# Substitutions in a nanobody against a phosphopantetheine attachment site

The target was the phosphopantetheine attachment site from *Noviherbaspirillum humi*.

Target sequence: MTTTADLDPGLLAQVGTLLVHVLGLQKDECALRAETPLLHHLPQLDSMGVMQLLTALEEQFGIAVDDSDISSATFETLGSLTAYVAAARQA

Starting nanobody (VHH), numbered sequentially along the chain: QVQLQESGGGLVQAGGSLRLSCKASGILISRYIMTWYRQAPGKERELVALILADGYAFTVDSVKGRFTISRDNVQNTVYLEMNNLKPEDTAVYYCNARHFKLGVQYWGQGTQVTVSS

Computed backbone of the complex, before any changes:
Amino acid sequence: MTTTADLDPGLLAQVGTLLVHVLGLQKDECALRAETPLLHHLPQLDSMGVMQLLTALEEQFGIAVDDSDISSATFETLGSLTAYVAAARQA
Amino acid sequence: QVQLQESGGGLVQAGGSLRLSCKASGILISRYIMTWYRQAPGKERELVALILADGYAFTVDSVKGRFTISRDNVQNTVYLEMNNLKPEDTAVYYCNARHFKLGVQYWGQGTQVTVSS
């Protein structure tokens, strides 16, 4: 399991940029850091936002991750979301 | 063969409640992202609620506090509990199962919900 401390800063930036674009966030609504909270902190991360985000991640990064591993923990922070993408790309 | 079969729709007065069910066969719903959509006449199909593998649920803002998605993995069934229904909720409601890794999704045939004033 990849921890947020081991994440490629480039991948973190890519996932964060995608998140901002997909959810229509303002520049000051989401800092692009691993500890930036998502779940319970972004009202745009509702059922539509989650589906749009997952679809965009699949399209941009190619390899879809195991759907049984998509959980509330995946969406806790930008770091946890990025770790999910990193794991899917190495599988 | 995969089938999703919705039930529980009908005619209800405004302020009333309905519980929709989506019984699945041919898949284990615990391995899919399960979603309810709805489509009103002349409108595009819109996402209403989804439930993740760990059971965490999201809803769209327009139904927040009124609709609850849940599931029973033993019965292989997803539910949509709808309370305080409004005429604007009138639509055909569809169950969807999506698996991103496999690149597949399945749709039910839909169940009509009609909310009268």

All structures and binding outcomes described here were predicted by computation rather than measured.

## Aromatic residues of CDR2 and CDR3

The first design introduced Y56F into the starting nanobody, which served as the initial reference. Y56, in CDR2, lay against target L39, H40 and S72 and formed a hydrogen bond with H40. Predicted binding was essentially unchanged, and the reference was retained. F56 kept the same neighbours without the hydrogen bond, while binder L52 gained contact with target I70. The hydroxyl therefore appeared to contribute little.

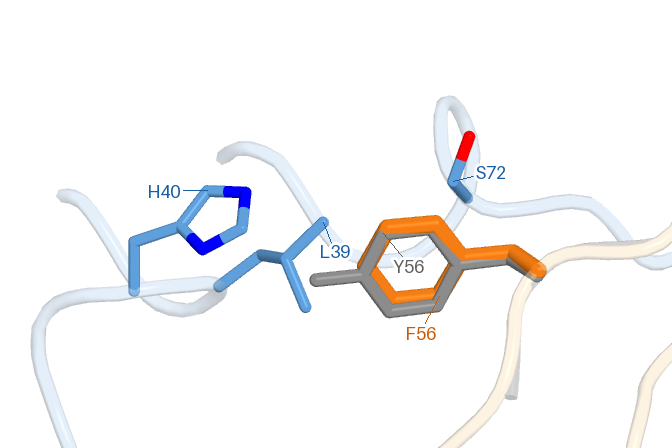
Y56F beside target L39, H40 and S72, with the old side chain in gray, the new one in orange and target residues in blue. Dashes in these pictures mark polar contacts in a single prediction; the text follows the consensus of the predictions, so the two can differ.

F58A removed a CDR2 ring that rested against target L39, D46, S47 and V50. This design underperformed in silico and was set aside. It could not be placed reliably on the target, but a methyl group was presumably too small to cover the nonpolar surface of target L39 and V50.

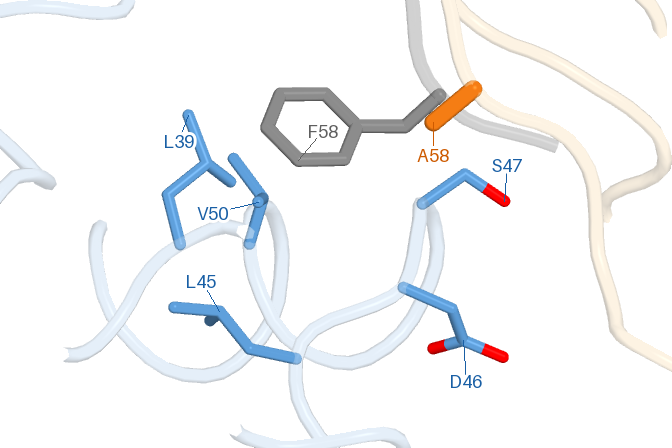
F58A with target L39, L45, D46, S47 and V50.

In CDR3, F100Y added a hydroxyl to a ring that contacted target M51, L54, T55, E58 and D67; the F100 backbone also hydrogen-bonded to D67. By the model, the variant was far less likely to bind, and F100 was kept. No dependable binding geometry emerged. One possible cause was the cost of burying a polar group near target M51 and L54.

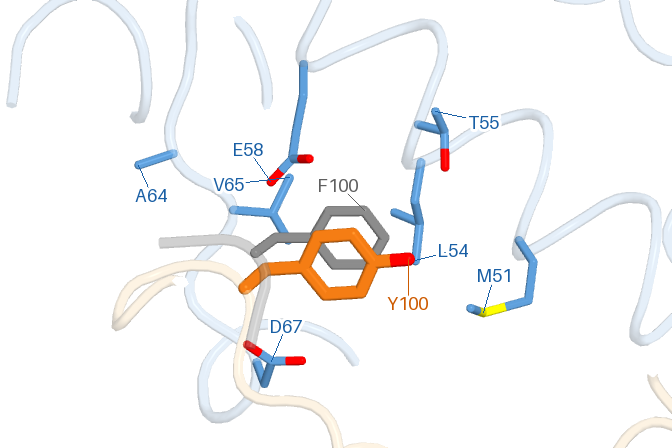
F100Y with target M51, L54, T55, E58, A64, V65 and D67.

F58N+K101Y altered both loops. F58 adjoined target L39, D46, S47 and V50, whereas K101 ran along target A64, V65 and D66, with a salt bridge to D66 and a backbone hydrogen bond to D67. The pair was predicted to impair binding severely and was discarded. The arrangement of the complex was uncertain. Loss of the nonpolar ring, the positive charge or both could have been responsible.

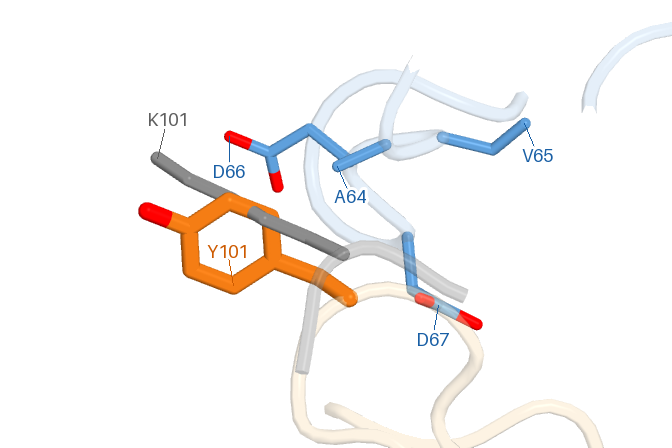
K101Y with target A64, V65, D66 and D67.

## CDR3 near target E58 and D67

H99S+G103R changed two CDR3 positions. H99 leaned against target D67 and hydrogen-bonded to it, while G103 had no consistent partner. The design outperformed the reference in silico and replaced it. S99 preserved the hydrogen bond with a smaller side chain, R103 only grazed target E58 and I63, and binder L52 gained contact with target I70. Reduced crowding or added positive charge near an acidic surface may have helped, although neither substitution could be credited alone.

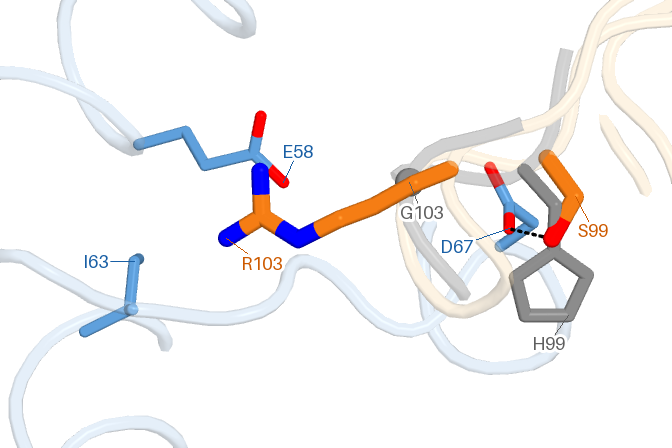
H99S+G103R with target E58, I63 and D67.

On this background, F100L replaced the ring that met target M51, L54, T55, E58 and V65, at a position whose backbone bonded to target D67. The substitution was expected to hurt binding greatly and was not kept. The model gave no reliable complex. Because leucine is also nonpolar, the result suggested that the site required a particular size and shape in addition to hydrophobicity.

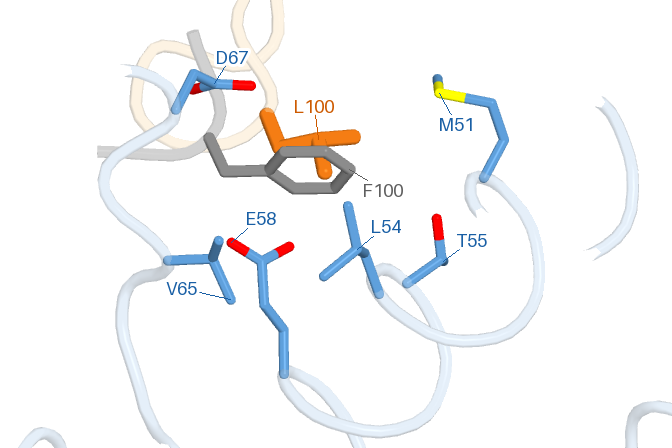
F100L with target M51, L54, T55, E58, V65 and D67.

## Margins of the two loops

Y56T shortened the CDR2 side chain that touched target L39, H40 and S72 and hydrogen-bonded to H40. It was predicted to improve binding, and this design became the reference. T56 touched only target S72. In addition, binder D54 lost a hydrogen bond to target S72, though it kept the bond to that residue's backbone, and binder F100 lost contact with target T55. These losses did not explain the gain; a small, β-branched residue may have suited the local backbone better.

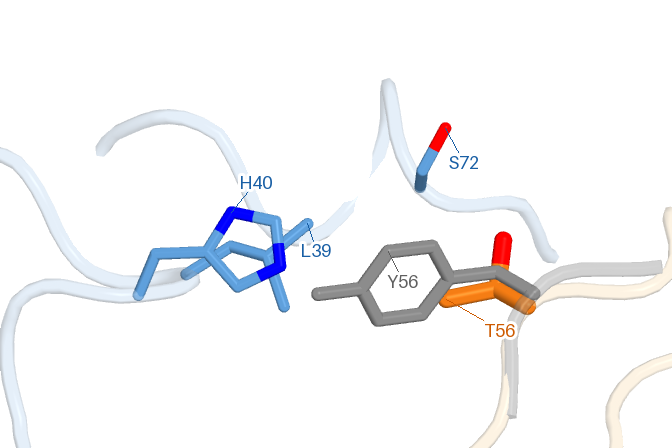
Y56T with target L39, H40 and S72.

R103H exchanged a CDR3 arginine that had no persistent target contact in this reference. The two designs performed comparably in silico, so arginine stayed. H103 also found no regular partner, consistent with a position that was only loosely engaged on this background.

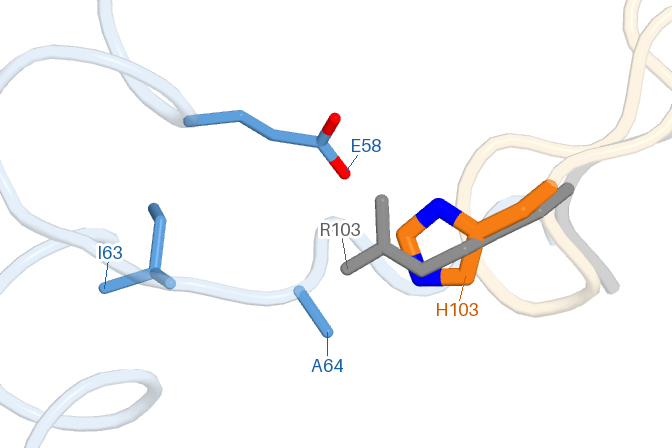
R103H with target E58, I63 and A64.

A57P altered a CDR2 residue that made no sustained contact with the target. By the model, the resulting nanobody was more likely to bind, and it was adopted as the reference. P57 likewise stayed clear of the target, but nearby binder T59 gained a further backbone hydrogen bond with target S47. Proline restricts backbone rotation and may have held the segment carrying F58 and T59 in a favourable conformation.

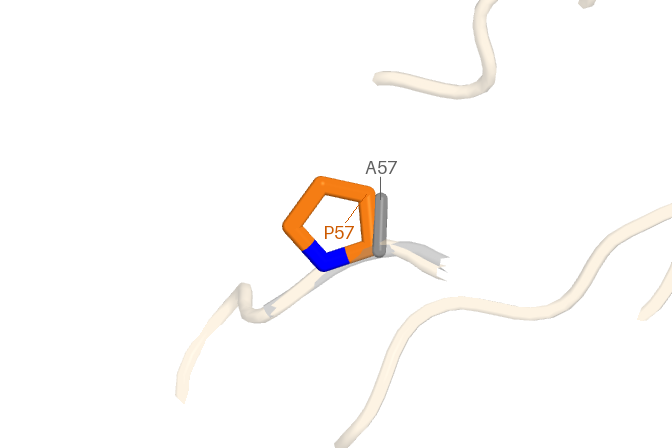
A57P, with no target residue near enough to be drawn.

## Contacts with target M51 and the segment around S71

F100W enlarged the CDR3 ring seated against target M51, L54, E58 and V65, next to the backbone hydrogen bond with target D67. The change was predicted to impair binding and was dropped. W100 retained all these interactions and added contacts with target T55 and D67, so the contacts alone did not account for the decline. The larger indole may have fitted less comfortably despite reaching more of the surface.

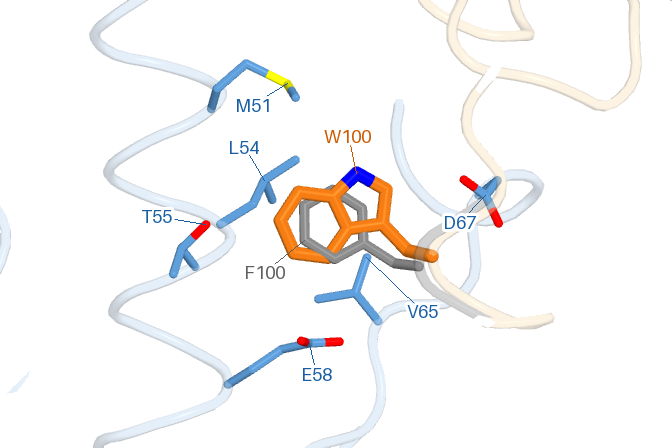
F100W with target M51, L54, T55, E58, V65 and D67.

L52V+D54L modified CDR2, where L52 contacted target I70, S71 and F75, and D54 touched target S71 and hydrogen-bonded to the S72 backbone. The design underperformed by a wide margin in silico and was rejected. V52 reached only target I70, while L54 lay along target S68, D69, I70 and S71 without the hydrogen bond. Binder A53 and F58 gained contacts with target D67 and F75, respectively, but backbone hydrogen bonds from binder T59 to target S47 and binder D61 to target D46 were lost. Together, the substitutions appeared to shift the loop at the expense of its polar attachments.

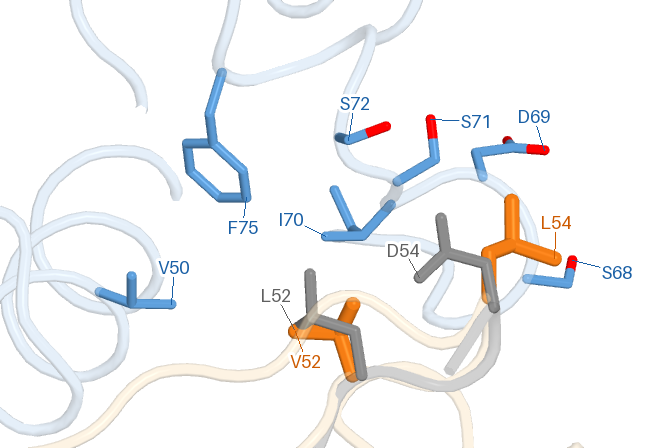
L52V+D54L with target V50, S68, D69, I70, S71, S72 and F75.

I33H+F58Q combined changes in CDR1 and CDR2. I33 made only marginal contact with target M51, L54 and D67, whereas F58 covered target L39, D46, S47 and V50. The combination was expected to hurt binding substantially and was not carried forward. Its position on the target was unresolved. A polar amide probably replaced the phenyl ring poorly, although the histidine could also have contributed.

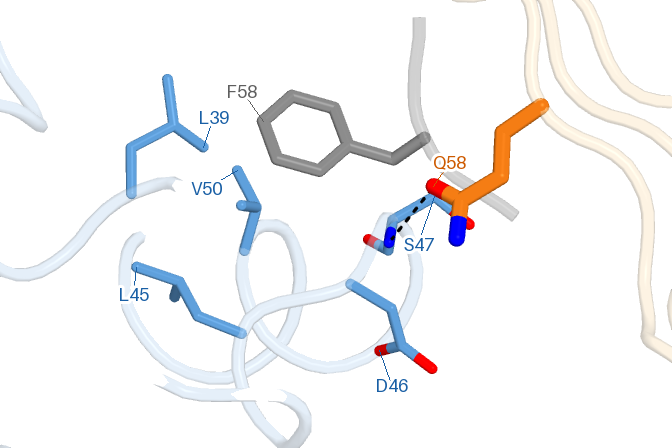
F58Q with target L39, L45, D46, S47 and V50.

R98I replaced a CDR3 arginine that lay against target M51 and, in the starting design, had also formed a salt bridge with target E58. The model rated the variant far less likely to bind, and R98 was retained. No trustworthy contacts could be assigned. The shorter, branched isoleucine may have lacked the necessary reach or disturbed the loop, and it also removed a positive charge near acidic target residues.

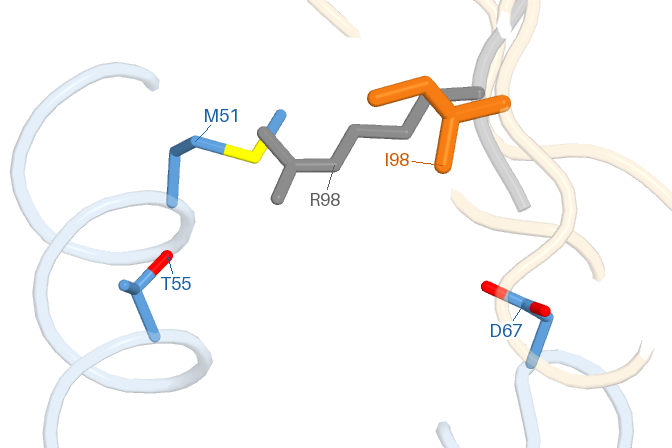
R98I, laid onto the earlier design's pose, with target M51, T55 and D67.

## Polar contacts with target S47 and E58

T59L changed a CDR2 residue that engaged target S47 through backbone hydrogen bonding. The effect on predicted binding was neutral, and threonine was kept. L59 preserved the bond between the two main chains, though not the additional one. An interaction made by backbone atoms on both sides plausibly depended little on the side chain.

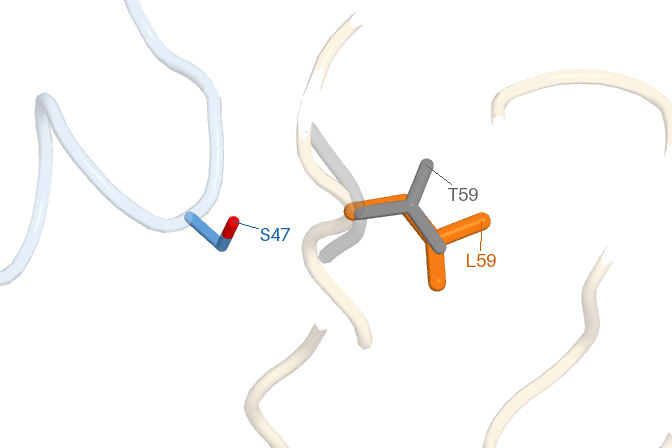
T59L with target S47.

R103Y removed the CDR3 arginine, which in the current reference formed a salt bridge with target E58. This design underperformed in silico, leaving the reference unchanged. Y103 merely brushed target A64. Loss of the charge pair may have mattered, but histidine had been tolerated on the previous background, so the bulk of tyrosine or the change of background may also have played a part.

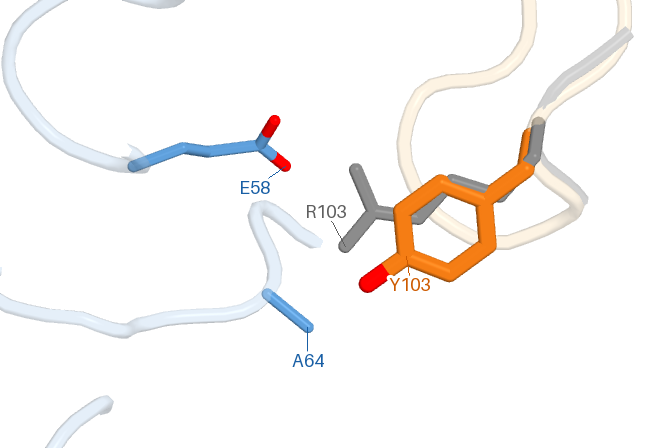
R103Y with target E58 and A64.

## The CDR2 face and the centre of CDR3

L52Q+D54T replaced the leucine beside target I70, S71 and F75 and the aspartate that contacted target S71 and bonded to the S72 backbone. Binding was predicted to be strongly impaired, and neither substitution was kept. The model did not settle on a bound orientation. Glutamine probably suited the nonpolar I70 and F75 poorly, and threonine may not have reproduced the hydrogen bond, but their effects could not be separated.

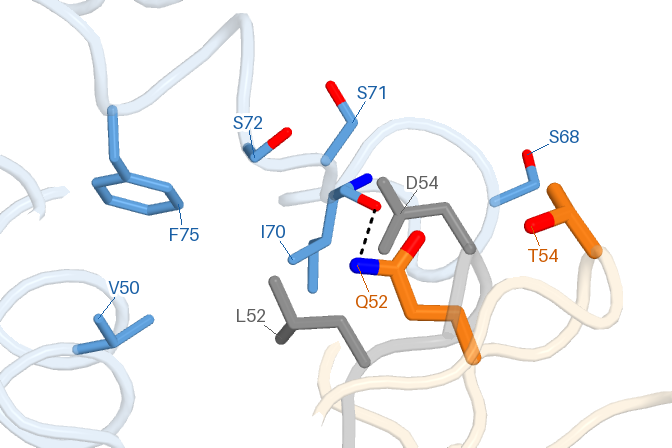
L52Q+D54T with target V50, S68, I70, S71, S72 and F75.

F58Y+K101T added a hydroxyl to the ring facing target L39, D46, S47 and V50 and replaced the CDR3 lysine. K101 had formed a salt bridge with target D66 and backbone hydrogen bonds with target V65 and D67. By the model, this design was much less likely to bind, and it was set aside. No well-defined complex was obtained. The hydroxyl may have been hard to accommodate, and threonine could not supply the charge; either might explain the result.

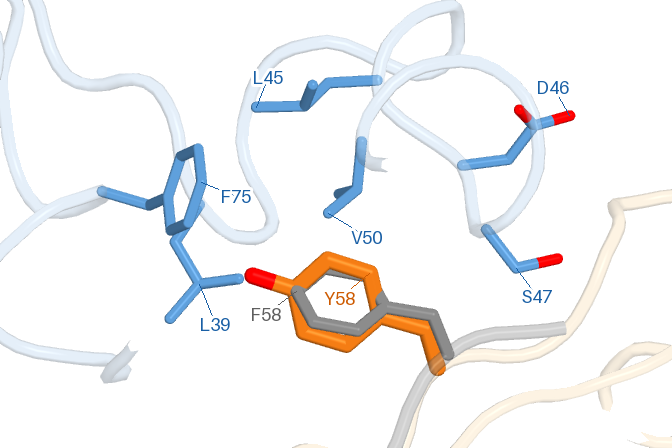
F58Y with target L39, L45, D46, S47, V50 and F75.

L50F+T56F placed two phenyl rings in CDR2, where L50 touched target S47 and M51 and T56 touched target S72. The pair markedly underperformed in silico and was discarded. F50 additionally reached target V50, and F56 reached target L39. Binder A53 gained contact with target S68, and binder D54 a hydrogen bond to target S72. However, binder L47, L52 and F58 lost contact with target M51, I70 and D46, respectively, and binder D61 approached the like-charged target D46. The added bulk seemed to displace neighbouring interactions.

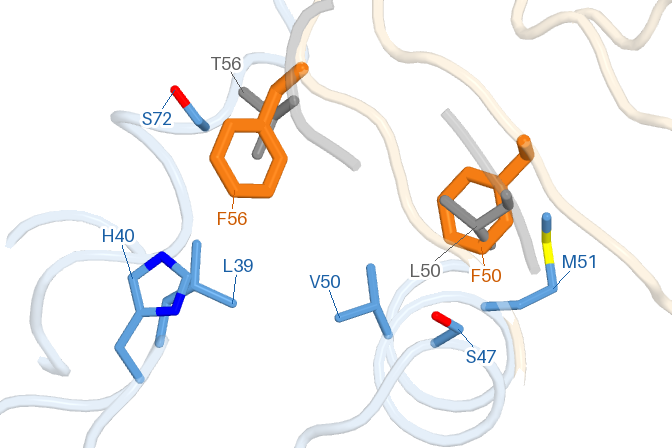
L50F+T56F with target L39, H40, S47, V50, M51 and S72.

F100Y was examined again in the current reference, where F100 contacted target M51, L54, E58 and V65 and bonded through its backbone to target D67. It was expected to hurt binding, though less severely than on the starting background, and was not adopted. Y100 kept these interactions and added hydrogen bonds to target T55 and the M51 backbone. The new bonds apparently did not repay the cost of removing water from the hydroxyl and fitting it against the helix.

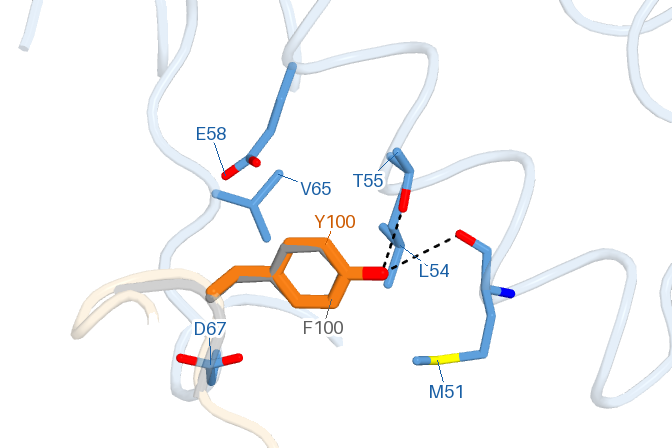
F100Y with target M51, L54, T55, E58, V65 and D67.

## The resulting interface

The best design carried Y56T+A57P+H99S+G103R. It far outperformed the starting nanobody in silico, and its interface was predicted with moderate confidence.

Final sequence: QVQLQESGGGLVQAGGSLRLSCKASGILISRYIMTWYRQAPGKERELVALILADGTPFTVDSVKGRFTISRDNVQNTVYLEMNNLKPEDTAVYYCNARSFKLRVQYWGQGTQVTVSS

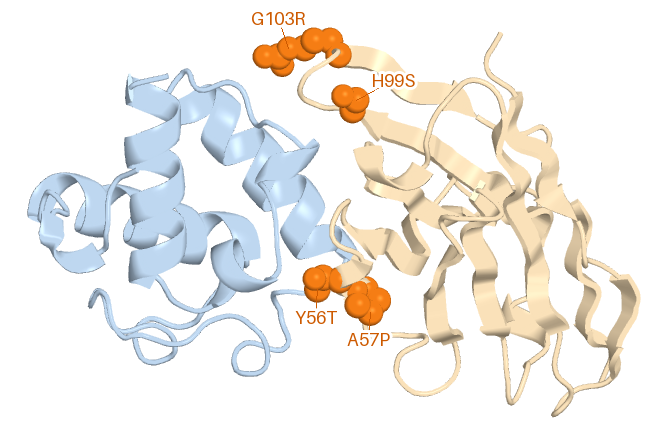
The final complex, with the target in pale blue, the binder in pale orange and the side chains that differ from the start as orange spheres.

The predictions favoured closely fitted nonpolar side chains along the target helix bearing S47, V50, M51 and L54. Binder L47, L50 and R98 lay against target M51, while L52 reached the neighbouring target I70 and F75. Phenylalanine was preferred at binder position 100 over leucine, tyrosine and tryptophan, and every design that replaced F58 fared worse, although only alanine was tested alone.

The favoured polar interactions surrounded this core. Binder D54 bonded to the backbone of target S72, and binder residues 59 to 61 made backbone hydrogen bonds with target D46 and S47. In CDR3, a small polar S99 met target D67, while the positive K101 and R103 paired with target D66 and E58.

Predicted gains came from threonine at binder position 56, proline at 57, and serine at 99 combined with arginine at 103. The predictions argued against resizing the central rings or making them polar, placing isoleucine at 98, and the tested pairs that changed L52 with D54, replaced K101 with F58 also altered, or enlarged positions 50 and 56. Overall, they favoured preserving the fit of the core over simply adding contacts.